Biochemist: The target is a phosphomevalonate dehydratase large subunit-like domain-containing protein from Clostridium symbiosum, and the binder is a nanobody, numbered sequentially along its chain.

Target: MITDKDLQDTRERLCNEPGTIDFAMFGCPHITIRQVGIIAKVCEGRKFKVDTWLLTSSLTRELADRMGYLSIIQRAGGHIIADTCIDVPPCWKPYYGSVGVTDSPKCAYYNEIRGIKFLIRPLEEAVEAAISGKVVK

Starting nanobody: QVQLVESGGGLVQAGGSLRLSCAASGFDFDNAIWAWYRQAPGKEREWVAAIMSIRSKIKYADSVKGRFTISRDNAKNTVYLQMNSLKPEDTAVYYCYVLSDGEYWGQGTQVTVSA

Structure prediction before any mutation:
């Protein structure tokens, strides 16, 4: 059972730690069209240095495509994948034991027991980390 | 339409080698994650090896590290699994897996390692 104290403890521990990362995950819970738009704005014309995953509903992914965000993110080397979560074991198992970046304390908390260490930053900073390959202070 | 076709499975004696191939048809998935999974009779499907999307970082399950090598040929849209020093416990159906805009699985190829 995850508690509010567990989430706060996780946030405090991981929000200030810098480091190199292996991937970025934006989801869990699924992100909104506004969050997709922010990610597209930061990455437009740039390239991600690490695997970068946006997890959305099918409807949000379709809307992102129609608004031009999907192509922007794809040109940067990122992915929008619908109707999955990081805790669905077959698709994310290769990231077990890795270091990631996310903006979600829930994502970070749930995945520690799978050996994934998620450094936590606000959305725009996490996207910058995905582009540079590291989280800075 | 994405299709994944594995080949190269078969029967081999312990200590031998096999090379599995997985050819993808459809879109070019340079940024995709490529992985191999395997399933032994009566057991759950388990991850074996992966090539990550960007940077092409390679990861292996502990049980195969040092014996198996995953690689890919982007021009052929194909991933390989070189399996050396095979053991009877490597006997399984081996599945190619791609993660990109969705999940894609091959039909599997049987590898049998006799004592």
């Amino acid at each position: 059972m995850i508690t509010d104290k567990d989430l706060q403890d996780t946030r405090e521990r991981l929000c200030n730690e810098p480091g190199t990362i292996d991937f970025a995950m934006f989801g869990c819970p699924h992100i909104t069209i506004r969050q997709v738009g922010i990610i597209a704005k930061v990455c437009e014309g740039r390239k991600f240095k690490v695997d970068t995953w946006l997890l959305t509903s099918s409807l949000t992914r379709e809307l992102a495509d129609r608004m031009g965000y999907l192509s922007i993110i794809q040109r940067a080397g990122g992915h929008i994948i619908a109707d999955t979560c990081i805790d669905v074991p077959p698709c994310w198992k290769p990231y077990y034991g890795s270091v990631g970046v996310t903006d979600s304390p829930k994502c970070a908390y749930y995945n520690e027991i799978r050996g994934i260490k998620f450094l936590i930053r606000p959305l725009e900073e996490a996207v910058e980390a995905a582009i540079s390959g590291k989280v800075v202070k | 339409q994405v299709q994944l076709v594995e080949s190269g499975g078969g029967l081999v004696q312990a200590g031998g080698s096999l090379r599995l191939s997985c050819a993808a048809s459809g879109f070019d998935f340079d940024n995709a994650i490529w992985a191999w999974y395997r399933q032994a009779p009566g057991k759950e499907r388990e991850w074996v090896a992966a090539i990550m999307s960007i940077r092409s970082k390679i990861k292996y399950a502990d049980s195969v590290k040092g014996r198996f090598t995953i690689s890919r040929d982007n021009a052929k849209n194909t991933v390989y699994l070189q399996m050396n020093s095979l053991k009877p416990e490597d006997t399984a159906v081996y599945y190619c897996y791609v993660l990109s805009d969705g999940e894609y699985w091959g039909q599997g190829t049987q590898v049998t390692v006799s004592a």

Where is the site?

Structural biologist: It spans the target's loop around K49 to D51, strands bearing W53, H79 and I81, and a helical stretch from P90 to Y95. All structures and binding outcomes here come from computation, not measurement.

Biochemist: The first mutant combines N31T, M52V and L99W. The binder's N31 backbone hydrogen-bonds to target H79, M52 rests on target P94 and Y95, and L99 on target W53, I81, C91 and W92. What does this do to predicted binding?

Structural biologist: It weakens it greatly, leaving no reliable pose. Tryptophan may be too bulky for the leucine's niche, but any of the swaps could be responsible.

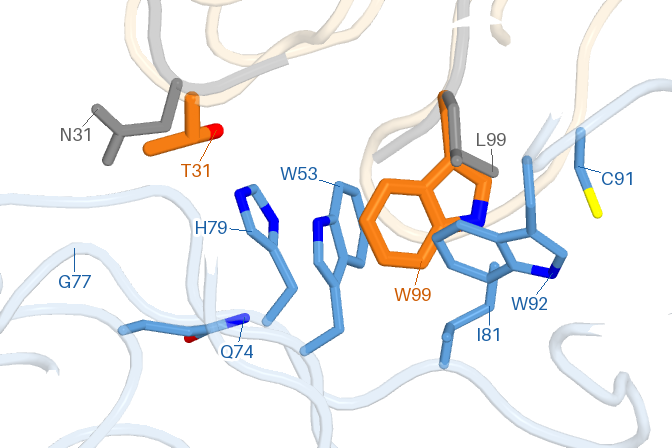
L99W and N31T, overlaid on the parent's pose near target W53, H79, I81 and W92, with old side chains gray, new ones orange and target residues blue. Throughout, dashed lines are the polar contacts of just the one model drawn; the text counts only contacts that most of the models share.

Biochemist: Next are R55Y, K57Y, K59R and L99V. R55 hydrogen-bonds to target K49, K57 forms a salt bridge with target D22, K59 bonds to target P94, Y96 and S98, and L99 fills its hydrophobic niche. Is this likely to hurt the interaction?

Structural biologist: Yes, badly: the model finds no convincing placement. Polar links and hydrophobic packing change together, so the cause is unclear.

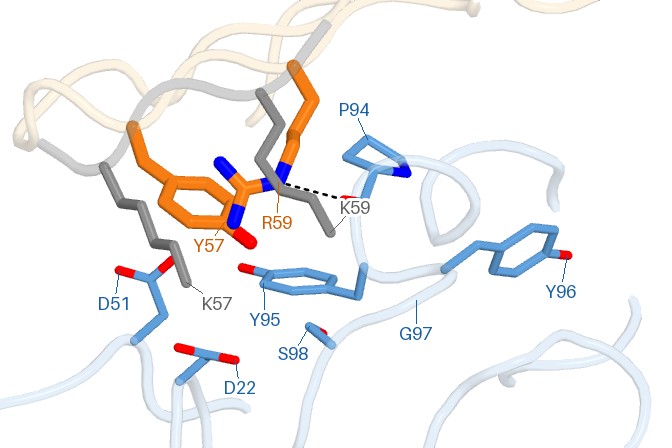
K59R and K57Y near target D22, P94, Y96 and S98.

Biochemist: Binder S53 hydrogen-bonds to target H79 and, through its backbone, to D51. In the model, does S53V tighten or loosen the complex?

Structural biologist: Neither, appreciably. Valine keeps the backbone bond and leans on target D51 and W53, while binder N31 gains a bond to H79. These probably offset the lost hydroxyl. The parent sequence stays.

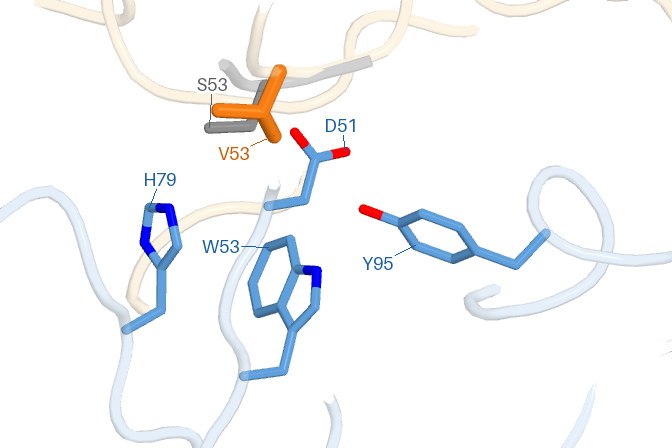
S53V beside target D51, W53 and H79.

Biochemist: E103, in the binder's CDR3, lies against target C91. What is the expected affinity change for E103H?

Structural biologist: An increase, so it enters the parent sequence. Histidine touches target I81 and T84 as well as C91. A largely neutral ring probably suits this mostly nonpolar patch better than a carboxylate, which is costly to strip of water.

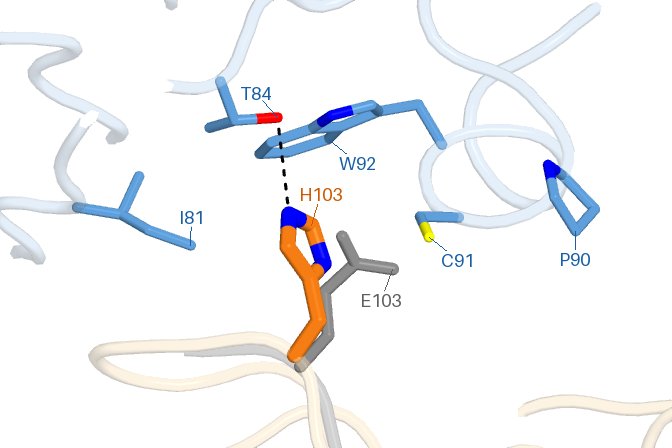
E103H among target I81, T84 and C91.

Biochemist: I33, in CDR1, contacts target W53 and Y95. Which way does predicted affinity move with I33L?

Structural biologist: Upward, and the swap is kept. Leucine retains target Y95 and trades W53 for P94. It branches farther from the backbone than isoleucine, which may fit it better against those rings.

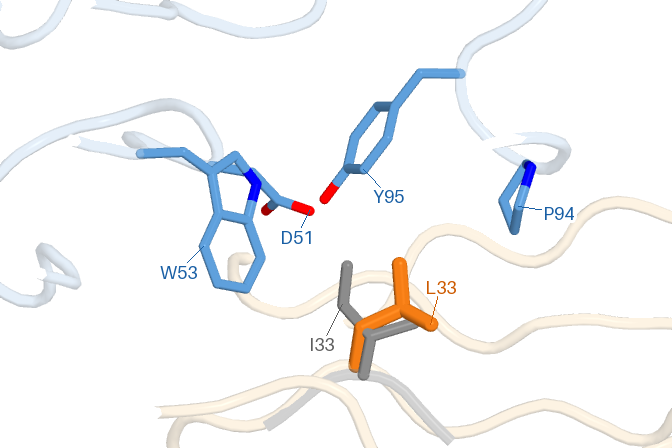
I33L near target W53, P94 and Y95.

Biochemist: Binder Y97 sits against target C91. Does Y97R leave modelled binding intact?

Structural biologist: No, it impairs it. Arginine still touches C91 and bonds to its backbone, but binder H103 loses the hydrogen bond to target T84 and the contact with W92 that it has in the parent. The tyrosine may help position that histidine.

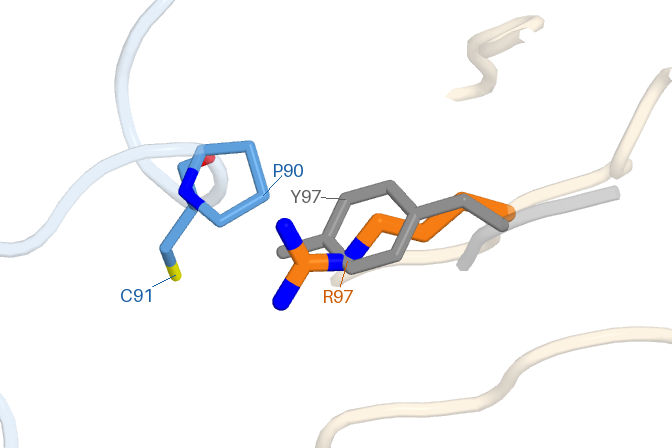
Y97R beside target P90 and C91.

Biochemist: Now Y97R comes with A32E, R55K and G102R. Y97 is on target C91, A32 grazes target H79, G102 grazes I81, and R55 bonds to the K49 backbone, close to that residue's positive charge. What happens to predicted binding?

Structural biologist: It weakens. E32 makes no lasting contact, K55 shifts to target I21 and V50, and R102 approaches target R61, a like charge. Binder D101 gains contacts, but H103 again loses its bond to T84. Since Y97R is unfavorable alone, the other swaps are hard to judge.

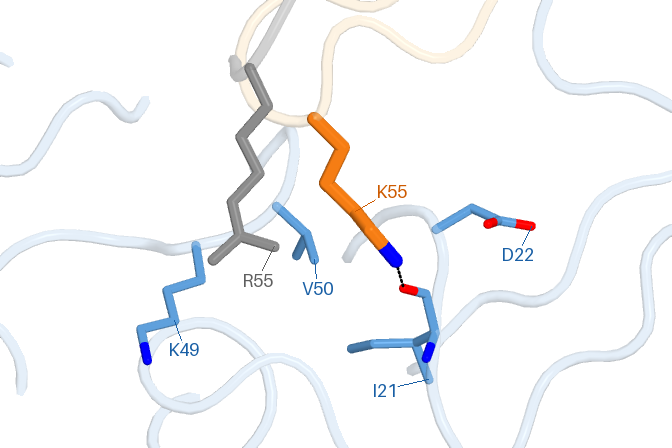
R55K near target I21, K49 and V50.

Biochemist: Back to binder S53, with its bonds to target D51 and H79. Is S53Y likely to hurt?

Structural biologist: No, the interaction probably stays about the same. Tyrosine keeps the backbone bond, lies along target D51, W53 and H79, and bonds to the T52 and G77 backbones. However, binder M52 loses target P94 and H103 loses W92, perhaps cancelling the gain. The parent sequence is unchanged.

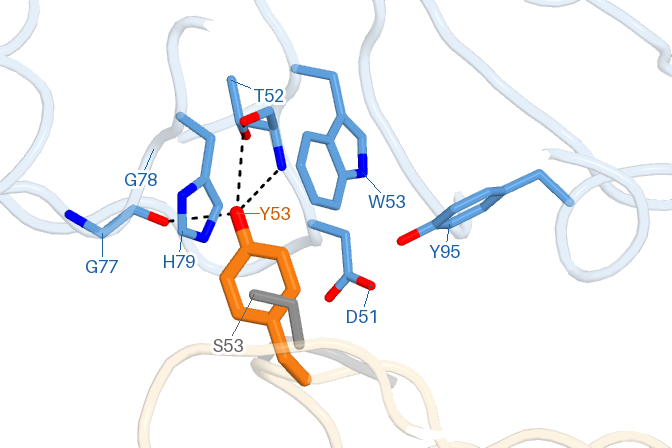
S53Y among target D51, T52, W53, G77 and H79.

Biochemist: Binder D101 only brushes target R61, I80 and I81. Does D101T tighten or loosen the modelled complex?

Structural biologist: Neither, so it is not adopted. Threonine skims the same residues, plus target A82. The aspartate's charge apparently contributes little, despite the nearby arginine.

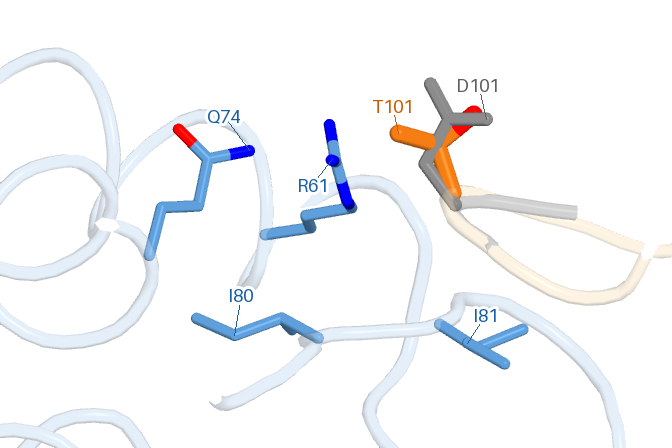
D101T near target R61, I80 and I81.

Biochemist: And the expected affinity change for D101P, at that same lightly touching aspartate?

Structural biologist: A decrease. Proline brushes the same residues, so its own contacts don't explain it. Its rigid backbone may reshape CDR3: binder S100 gains contact with target H79, while H103 loses W92.

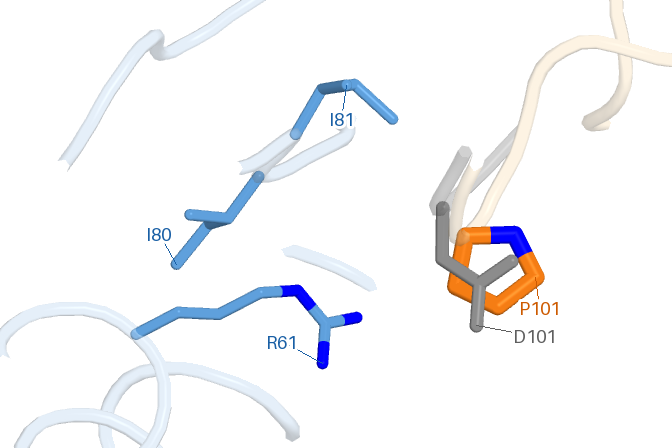
D101P near target R61, I80 and I81.

Biochemist: Next, S53V joins I54T and S100L. S53 bonds to target D51 and H79. I54 lies along target F48 to D51, with a backbone bond to D51, and S100 skims target W53, H79 and I81. Which way does predicted affinity go?

Structural biologist: Upward, and all three enter the parent sequence. V53 rests on target D51, W53 and H79, while L100 remains peripheral. T54 keeps the backbone bond and adds hydrogen bonds to the D51 side chain and the K49 and D51 backbones. A hydroxyl plausibly suits this loop's exposed polar groups, though I54T never appears alone.

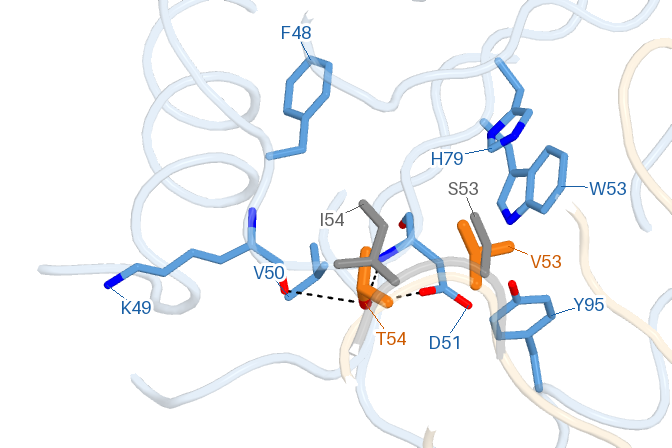
I54T and S53V against target K49, V50, D51 and W53.

Biochemist: Take F29V, D30S, S56G and K57E. Of the old residues, only K57 has a steady target contact, its salt bridge to D22. Is modelled binding left intact?

Structural biologist: Yes, and it improves, so all four are kept. None of the new residues holds onto the target, and the salt bridge is gone. Binder T54 gains a bond to the target's V50 backbone, while V53 loses H79. Glycine may let CDR2 settle differently, but the contacts don't clearly explain the gain.

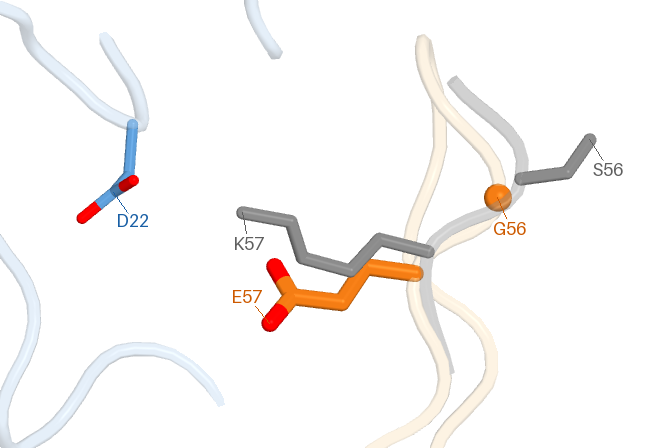
K57E and S56G near target D22.

Biochemist: Now L33D, V53P, L99D and D101E. L33 covers target P94 and Y95, V53 touches W53 and bonds to D51, L99 meets W53, I81 and W92, and D101 sits loosely near R61. What do these do to predicted binding?

Structural biologist: They weaken it sharply, and the pose changes. D33 and D99 land on target I113, E101 makes a backbone bond with target M1, and P53 has no stable contact. Carboxylates are poor partners for a hydrophobic surface, and proline lacks a backbone NH to donate, so several swaps may contribute.

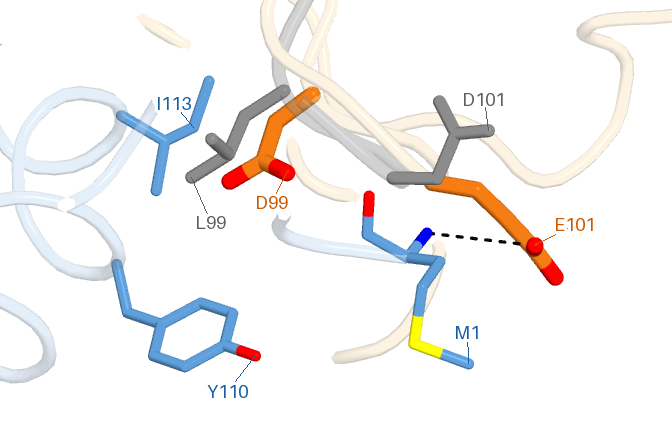
L99D and D101E near target M1, Y110 and I113, with the parent laid onto the new pose.

Biochemist: With binder L33 on target P94 and Y95, is L33R alone likely to hurt?

Structural biologist: Yes, it likely does. Arginine reaches target W53 and P94 and bonds to the C91 backbone, but gives up Y95, and binder H103 loses W92. One inference is that the new bond cannot repay placing a charge among these rings.

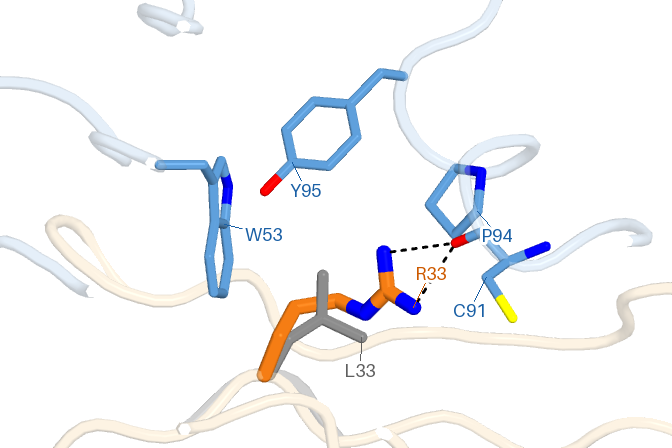
L33R among target W53, C91, P94 and Y95.

Biochemist: Consider T54F, R55G, L99V and L100E. T54 hydrogen-bonds to target V50 and D51, and L99 fills its niche by W92. R55 only skims the target's K49 loop, and L100 the area around H79. Does the modelled complex tighten or loosen?

Structural biologist: It loosens drastically, with no trustworthy pose. Removing the threonine hydroxyl and shortening L99 could disturb two anchors at once, though neither effect is isolated.

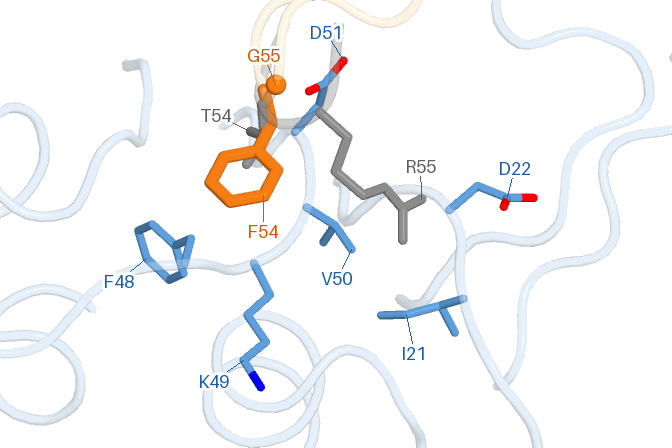
T54F and R55G near target K49, V50 and D51.

Biochemist: Which design comes out best overall?

Structural biologist: The parent sequence carrying F29V, D30S, I33L, S53V, I54T, S56G, K57E, S100L and E103H. It is predicted to bind far better than the start, with a confidently modelled interface.

Final nanobody: QVQLVESGGGLVQAGGSLRLSCAASGFDVSNALWAWYRQAPGKEREWVAAIMVTRGEIKYADSVKGRFTISRDNAKNTVYLQMNSLKPEDTAVYYCYVLLDGHYWGQGTQVTVSA

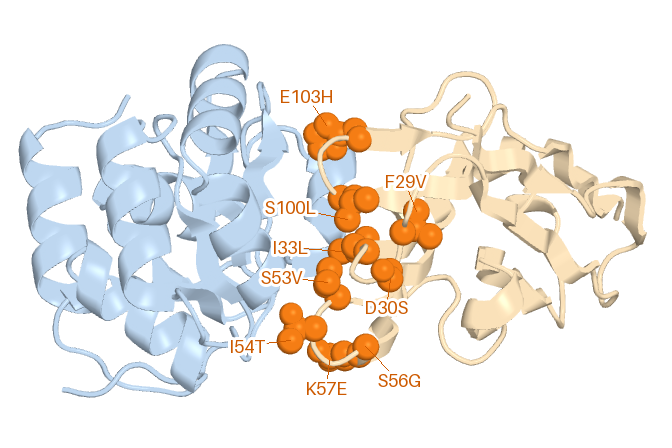
The final complex, with the target pale blue, the binder pale orange and the changed side chains as orange spheres.

Biochemist: So what does this target want from a binder?

Structural biologist: The predictions favor hydrophobic cover for the target's P90 to Y95 stretch, supplied by binder L33, M52, A50 and Y97 and framework Y37 and W47, with K59 bonding to the P94 backbone. They favor histidine over glutamate at 103, reaching target T84, C91 and W92. Leucine at 99 seems worth keeping against target W53, I81 and W92: every mutant replacing it fares far worse, though always with other swaps present.

At the target's D51 loop, they favor backbone hydrogen bonds from binder 53 and 54, probably helped by a small hydroxyl side chain at 54. Position 53 accepts serine, valine or tyrosine, 101 accepts aspartate or threonine, and the salt bridge to target D22 appears dispensable. They argue against arginine at 33 or 97, proline at 101 and, less certainly, proline at 53 or acidic residues facing the hydrophobic patch.